The target was the bacterial sulfurtransferase TusA.

Target sequence: MAEKHINARGLQCPGPIVQIFKEAQNCAAGDILCVEVTDQGFKKDIAAWCKKTKNELLSLEEEGGVIKARIKKG

Starting antibody Fv, numbered sequentially along each chain: VH: QVQLVQSGAEVKKPGASVKVSCKAFGYTFTLFLIHWVRQAPGQGLEWVGWILPKLDMVNYAQKFQGRVTMTRDTSISTAYMELSRLRSDDTAVYYCARSKVEPSPFDIWGQGTMVTVSS VL: DIQMTQSPSSVSASVGDRVTIACRASESVGSRLNWYQQRPGKAPQLLIYAASSLASGVPSRFSGSGSGTDFTLTINSLQPEDFATYYCQQHNKYPYTFGGGTKLEIK

Predicted structure:
């Protein structure tokens, strides 16, 4: 199980989702994607994407205007 | 040439559903958002939502949540918007429009589909 | 929701005139502001994106300015084909919202 880090700060939604999708194609099941985002639309977008793709949203936290998400690849 | 071509006008009764199609030409359909925007007669523009065809991912304006469904068929480069439980104030021209994911201007618009809801 | 207020709601002008249209957002949208032109009976067309960038094929007599909450569209030396309705649109927050429109009529 590996962790991949994605810096998507400054991207407008749904741009961060597209980056997560690209990186997920290089991940094995059980790998963790750690994503940083600043656009607030991401909170809605990532929940919808994980539900549709059967990837698990492990955590979604915000600190200092930066949203940090951890996603387990299914 | 890049264009979006929509299905023809629809007349519906209150309570019915309507499904409008939007076929894309001249570009890679799956890499762009398709937005839906409506315009009631004599009124301004109202954003309904978008679909990202590659991911089959949608975002609806809260006003339409629960009544709108956006889908696509990538094999024929076509997006769809279905609006259910129609009421008279849903009477409008419905446009599809394309944008890049970033930045997001609506650079290509369909011709519009008139949907009339009358008893 | 971010409210977009356009003024004036209509303006009468002559060919050759300079026209300025205002758009105000209820909160900052940065530069995530577009302008569209809609001729009668036609779909909207993109004029300006990112507040001030001219879309491909749009004549240089159109210009956009502003950031944050206050934006303007300027048309220099009005032409007959410019008589249309103009809409600003923000894409900073969902739902994306449009101004109420400014109808530009021939005097």
């Amino acid at each position: 199980m590996a962790e991949k880090h994605i810096n998507a700060r400054g991207l407008q939604c749904p741009g961060p989702i597209v980056q997560i999708f690209k990186e997920a194609q290089n991940c094995a099941a059980g790998d963790i994607l750690c994503v940083e985002v600043t656009d607030q639309g991401f909170k809605k977008d990532i929940a919808a994407w994980c539900k549709k793709t059967k990837n698990e949203l492990l955590s979604l936290e915000e600190e200092g205007g930066v949203i940090k998400a951890r996603i387990k690849k299914g | 040439q890049v264009q979006l071509v929509q299905s023809g006008a629809e007349v519906k009764k209150p309570g019915a559903s309507v499904k409008v199609s939007c076929k894309a030409f001249g570009y890679t359909f799956t890499l762009f958002l398709i937005h839906w925007v409506r315009q009631a007669p004599g009124q301004g523009l109202e954003w309904v939502g978008w679909i990202l065809p590659k991911l089959d991912m949608v975002n609806y304006a809260q006003k339409f949540q629960g009544r709108v469904t956006m889908t696509r068929d990538t094999s024929i480069s076509t997006a769809y918007m279905e609006l259910s439980r129609l009421r008279s104030d849903d009477t409008a021209v419905y446009y599809c429009a394309r944008s890049k994911v970033e930045p997001s201007p609506f650079d290509i618009w369909g011709q519009g589909t008139m949907v009339t809801v009358s008893s | 929701d971010i409210q977009m207020t356009q003024s004036p709601s209509s303006v009468s002008a002559s060919v050759g005139d300079r026209v300025t249209i205002a758009c105000r957002a209820s909160e900052s949208v940065g530069s995530r502001l577009n302008w569209y032109q809609q001729r009668p009976g036609k779909a909207p067309q993109l004029l300006i994106y990112a507040a001030s960038s001219l879309a491909s094929g749009v004549p240089s007599r159109f210009s956009g300015s502003g950031s944050g909450t206050d934006f303007t569209l300027t048309i220099n030396s009005l032409q007959p084909e410019d008589f249309a309705t103009y809409y600003c649109q923000q894409h900073n927050k969902y739902p994306y919202t449009f101004g109420g429109g400014t109808k530009l009529e021939i005097k």

All structures were predicted, and the effect of each mutation came from comparing those models, not from measurement.

The first design, VH L52F/N59P, ranked far lower than the starting Fv. VH N59 had hydrogen-bonded to target K44 and D45, whereas VH L52 only grazed target V18. Proline lacks the amide needed for those bonds and restricts the backbone, which may have contributed. However, the variant could not be placed reliably on the target, and the two mutations were not separated.

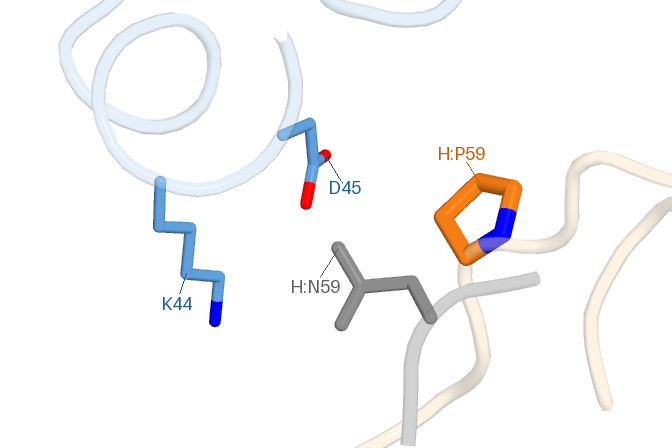
VH N59P beside target K44 and D45, with the old side chain in gray, the new one in orange and target residues in blue. Throughout, dashed lines are the polar contacts of just the one model drawn; some don't hold up in repeat predictions, and the text doesn't count them.

VL R32E, also made in the starting Fv, gave a much poorer predicted binder. This CDR-L1 arginine had rested against target Q12 and formed a salt bridge with target D39. No dependable complex emerged, but a shorter, negatively charged side chain would be expected to lose reach and to repel the aspartate.

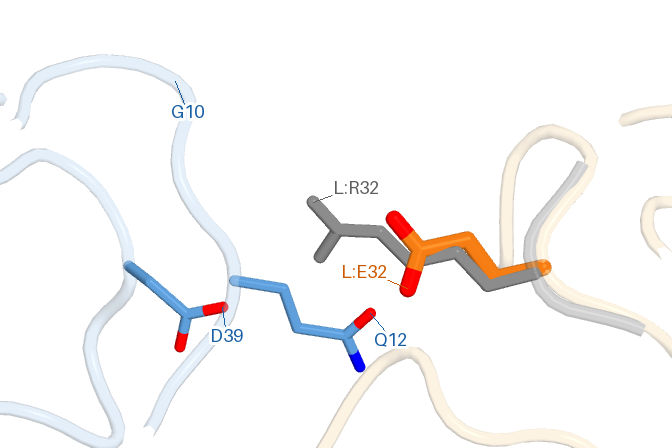
VL R32E laid onto the earlier design's pose, with target G10, Q12 and D39.

VH L33F was computed to be strongly unfavorable. The CDR-H1 leucine had packed against the ring of target P14. Phenylalanine is also hydrophobic, so its larger, flatter shape was the likelier problem, although the model was too uncertain to show a clash.

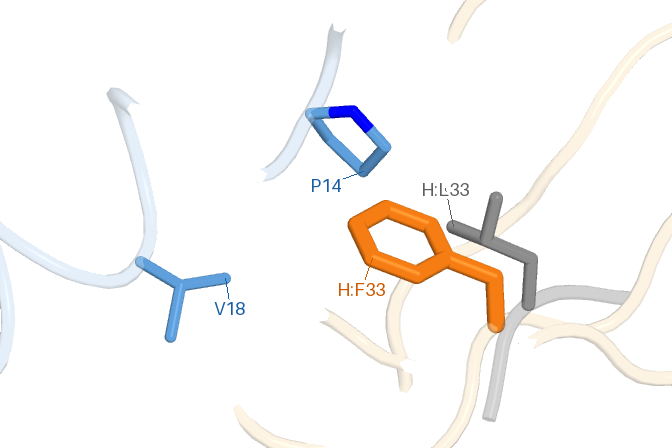
VH L33F with target P14 and V18.

The VL R32T/H91Y design ranked far below the start. Both original residues had engaged target Q12: VL R32 by packing, and VL H91 in CDR-L3 by hydrogen bonds from its backbone and side chain. The new contacts could not be assigned. Threonine was probably too short to replace arginine, and tyrosine may not have matched the bonding geometry of histidine.

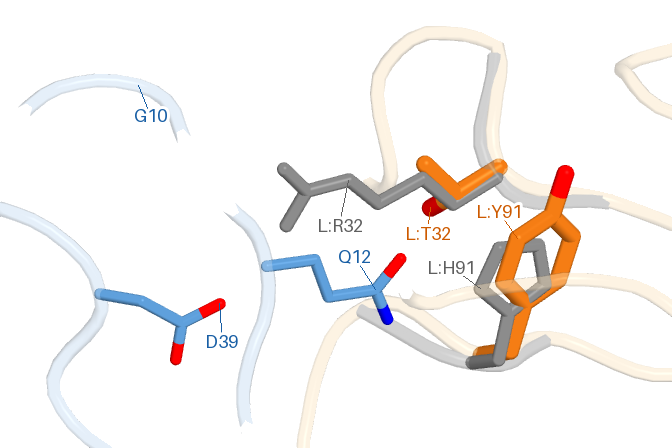
VL R32T/H91Y superimposed on the earlier design's pose, with target G10, Q12 and D39.

Combining VH W50S/VL Y94W produced a much poorer predicted binder. VH W50 in CDR-H2 had lain against target P14, and VL Y94 in CDR-L3 against target G41. Serine removed a broad nonpolar surface at one site while tryptophan added bulk at the other. Either could have disturbed the fit, and the prediction settled on no clear arrangement.

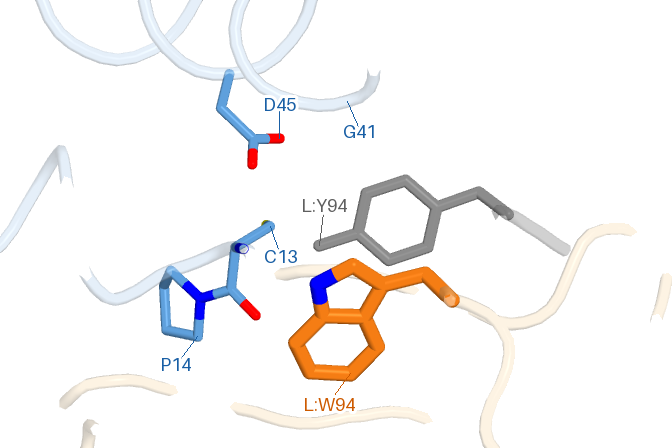
VL Y94W with target C13, P14, G41 and D45.

VH V101I/VL R32T ranked lower than the starting Fv. VH V101 in CDR-H3 had made nonpolar contacts with target P14 and V18, and isoleucine kept that chemical character. Threonine was the more drastic change, since it could not reproduce the salt bridge from VL R32 to target D39. Without a trustworthy model of the complex, this design could not apportion the loss.

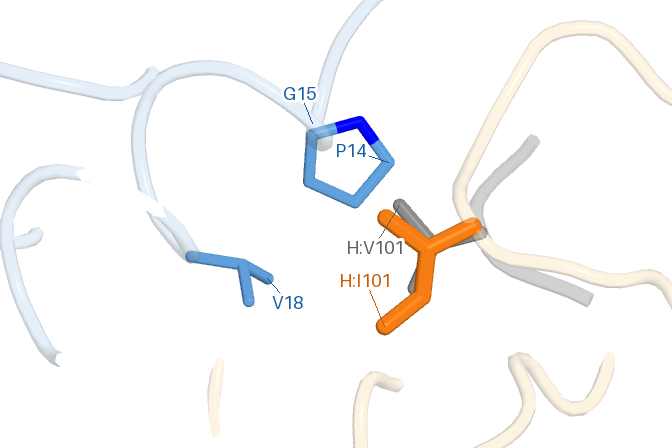
VH V101I with target P14, G15 and V18.

The double tyrosine mutation VH L55Y/V101Y was computed to be unfavorable. VH L55 in CDR-H2 had touched target F21, and VH V101 had covered target P14 and V18. The placement of the tyrosines was uncertain; their large, hydroxyl-bearing rings may have suited this hydrophobic patch less well than compact aliphatic groups.

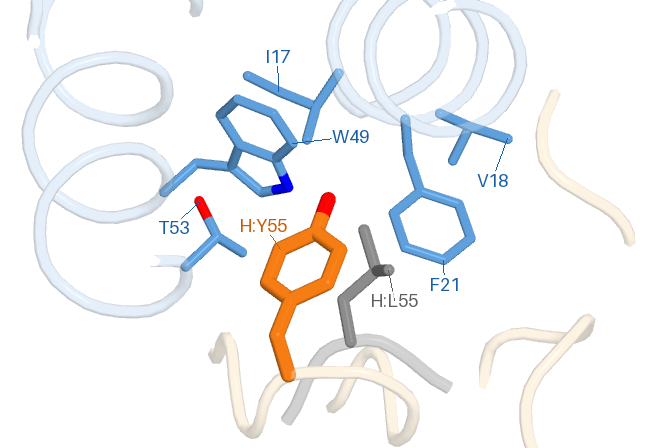
VH L55Y with target I17, V18, F21, W49 and T53.

At the same positions, VH L55I/V101I ranked higher than the start and became the best design so far. VH I55 still packed against target F21, and VH I101 against target P14 and V18. The unchanged partners did not explain the gain. A closer fit of one or both isoleucines was plausible, and both were carried forward.

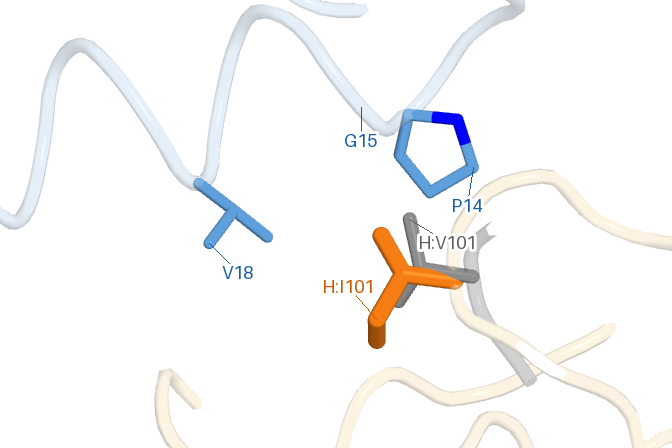
VH V101I near target P14, G15 and V18.

On this new background, VH P103T/VL Y94I was predicted to be strongly unfavorable. VH P103 in CDR-H3 had lain along target Q12, C13 and P14, while VL Y94 had contacted target G41. The variant had no well-defined docking. Removing proline may have loosened the antibody loop, and isoleucine lacked the reach and polar tip of tyrosine.

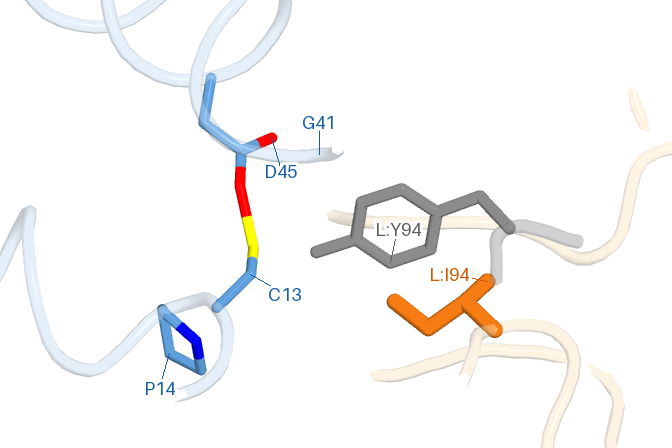
VL Y94I with target C13, P14, G41 and D45.

VH I101V/P103N ranked below the best design so far. The restored valine kept its contact with target V18 and made a backbone-to-backbone hydrogen bond with target G15, but no longer packed against target P14. VH N103 traded the proline's packing for a bond from its own backbone to target Q12, which also gained packing from VL H91 and a hydrogen bond from VL Y96. These additions apparently did not offset the lost nonpolar contact.

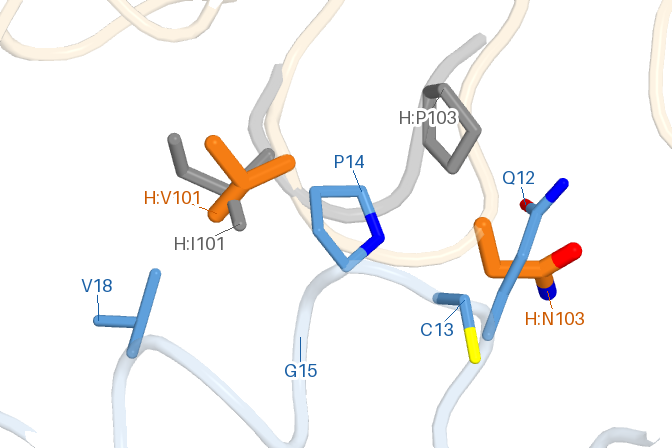
VH I101V/P103N with target Q12, C13, P14, G15 and V18.

With VH I55K/VL Y94I, the Fv was a far poorer predicted binder. Lysine put a charge where VH I55 had met the aromatic ring of target F21, and isoleucine again replaced the tyrosine next to target G41. Both were plausible liabilities, but the modelled complex was too uncertain to distinguish them.

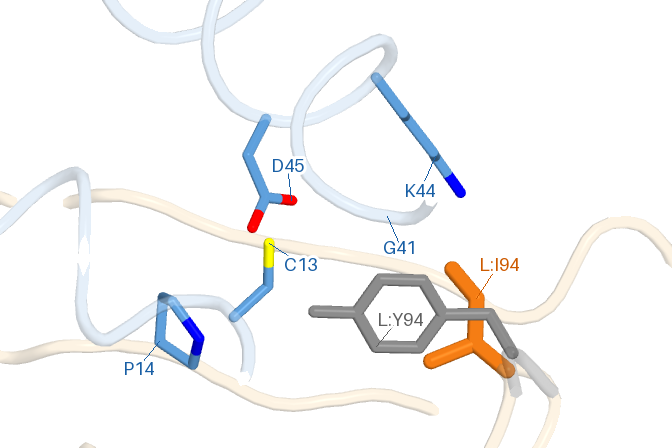
VL Y94I overlaid on the earlier design's pose, with target C13, P14, G41, K44 and D45.

The single mutation VH S104Q was computed to be favorable and was retained. The CDR-H3 serine had made no consistent contact, whereas the longer glutamine hydrogen-bonded to the backbone of target C13. Packing was lost between VH I101 and target V18, and between VH P103 and target Q12. The new anchor on the target loop appeared to outweigh both losses.

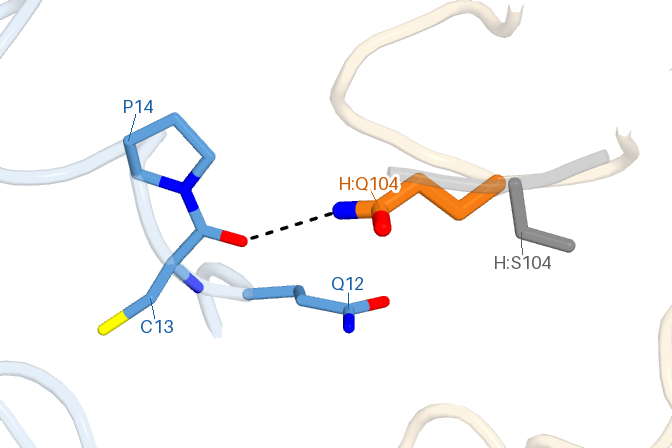
VH S104Q with target Q12, C13 and P14.

VL R32T, now introduced alone, ranked far lower than the best design so far. Threonine made no persistent contact, giving up both the packing against target Q12 and the salt bridge with target D39. VH E102 also lost its bond to the target Q12 backbone, and VL Y94 its packing against target G41, although VH W50 gained contact with target C13. The long arginine thus seemed to help seat other parts of the interface.

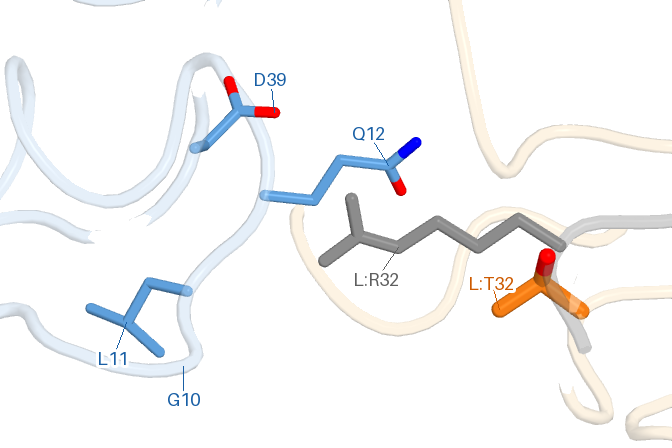
VL R32T with target G10, L11, Q12 and D39.

VH W50K/VL R32N was strongly unfavorable in the prediction. VH K50 hydrogen-bonded to the backbone of target C13 in place of the tryptophan's packing against target P14. VL N32 only brushed target Q12 and made no salt bridge. Even with a new contact between VH I55 and target I17, the added bond apparently could not make up for losing the tryptophan and arginine contacts.

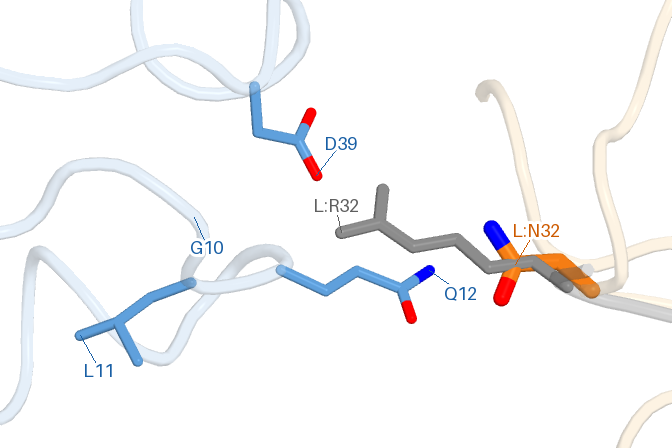
VL R32N with target G10, L11, Q12 and D39.

VH E102Q/VL Y94R gave a better predicted binder, and both mutations were kept. Like the glutamate, VH Q102 packed against target L11 and bonded to the target Q12 backbone. It added a bond to the target G10 backbone, probably because an amide can donate as well as accept hydrogen bonds. VL Y94 had by then been packing against target G41 and hydrogen-bonding to target D45; arginine instead bonded to the glycine's backbone and formed a salt bridge with the aspartate. Either mutation could have supplied the gain.

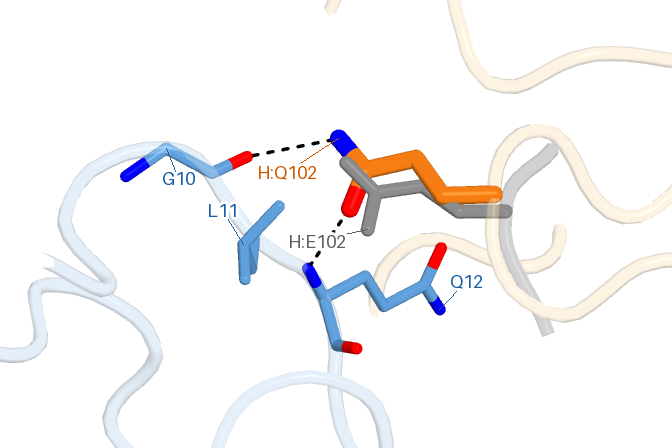
VH E102Q with target G10, L11 and Q12.

VH L33V/VL R32N ranked lower than this updated design. Valine preserved packing against target P14, but asparagine scarcely reached target Q12, the arginine's remaining partner now that its salt bridge was absent. Hydrogen bonds from VH Q102 to the target G10 backbone and from VL Y96 to target Q12 disappeared, while VH I101 regained target V18. A looser hold on the target loop was a likely cause, though a cost from the smaller valine could not be excluded.

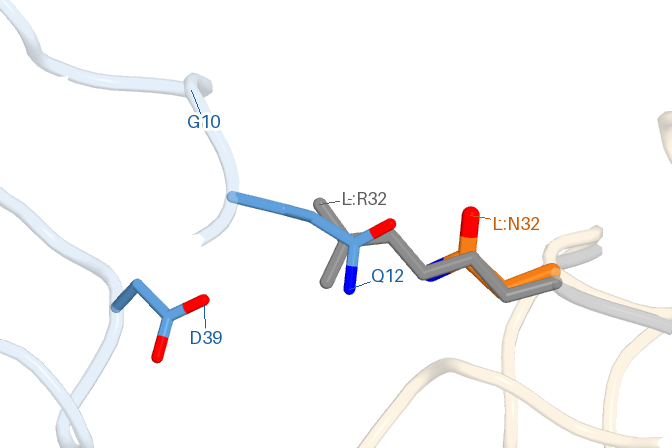
VL R32N with target G10, Q12 and D39.

The best design overall carried VH L55I/V101I/E102Q/S104Q and VL Y94R. It ranked far higher than the starting Fv, and its interface was predicted with confidence.

Final sequence: VH: QVQLVQSGAEVKKPGASVKVSCKAFGYTFTLFLIHWVRQAPGQGLEWVGWILPKIDMVNYAQKFQGRVTMTRDTSISTAYMELSRLRSDDTAVYYCARSKIQPQPFDIWGQGTMVTVSS VL: DIQMTQSPSSVSASVGDRVTIACRASESVGSRLNWYQQRPGKAPQLLIYAASSLASGVPSRFSGSGSGTDFTLTINSLQPEDFATYYCQQHNKRPYTFGGGTKLEIK

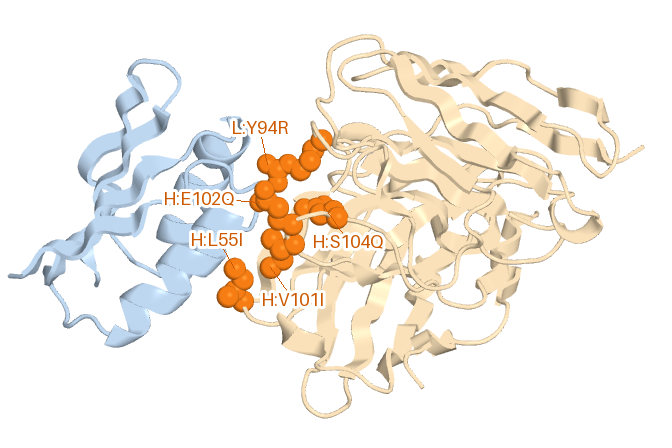
The whole final complex, with the target in pale blue, the Fv in pale orange and side chains that differ from the start as orange spheres.

Taken together, the predictions favored nonpolar cover for target P14, I17 and F21. VH L33, W50, L52, M57 and I101 surrounded the proline, VH M57 also reached target I17, and VH K54 and I55 lay against target F21. At VH 55 and 101, a pair of isoleucines ranked best among the combinations tried.

Along the target loop from G10 to C13, the models favored long polar side chains: glutamines at VH 102 and 104 to bond with the backbone, and arginine at VL 32 to lie against target Q12, which VL H91 and Y96 held by hydrogen bonds. Complementary charges completed the site, pairing VL R94 with target D45 and VH D56 with target K52.

The clearest changes to avoid were a shorter or acidic residue at VL 32 and phenylalanine at VH 33. Replacing VH W50 or P103, placing tyrosine or lysine at VH 55, and placing isoleucine or tryptophan at VL 94 were also disfavored, although each was tested only alongside another mutation.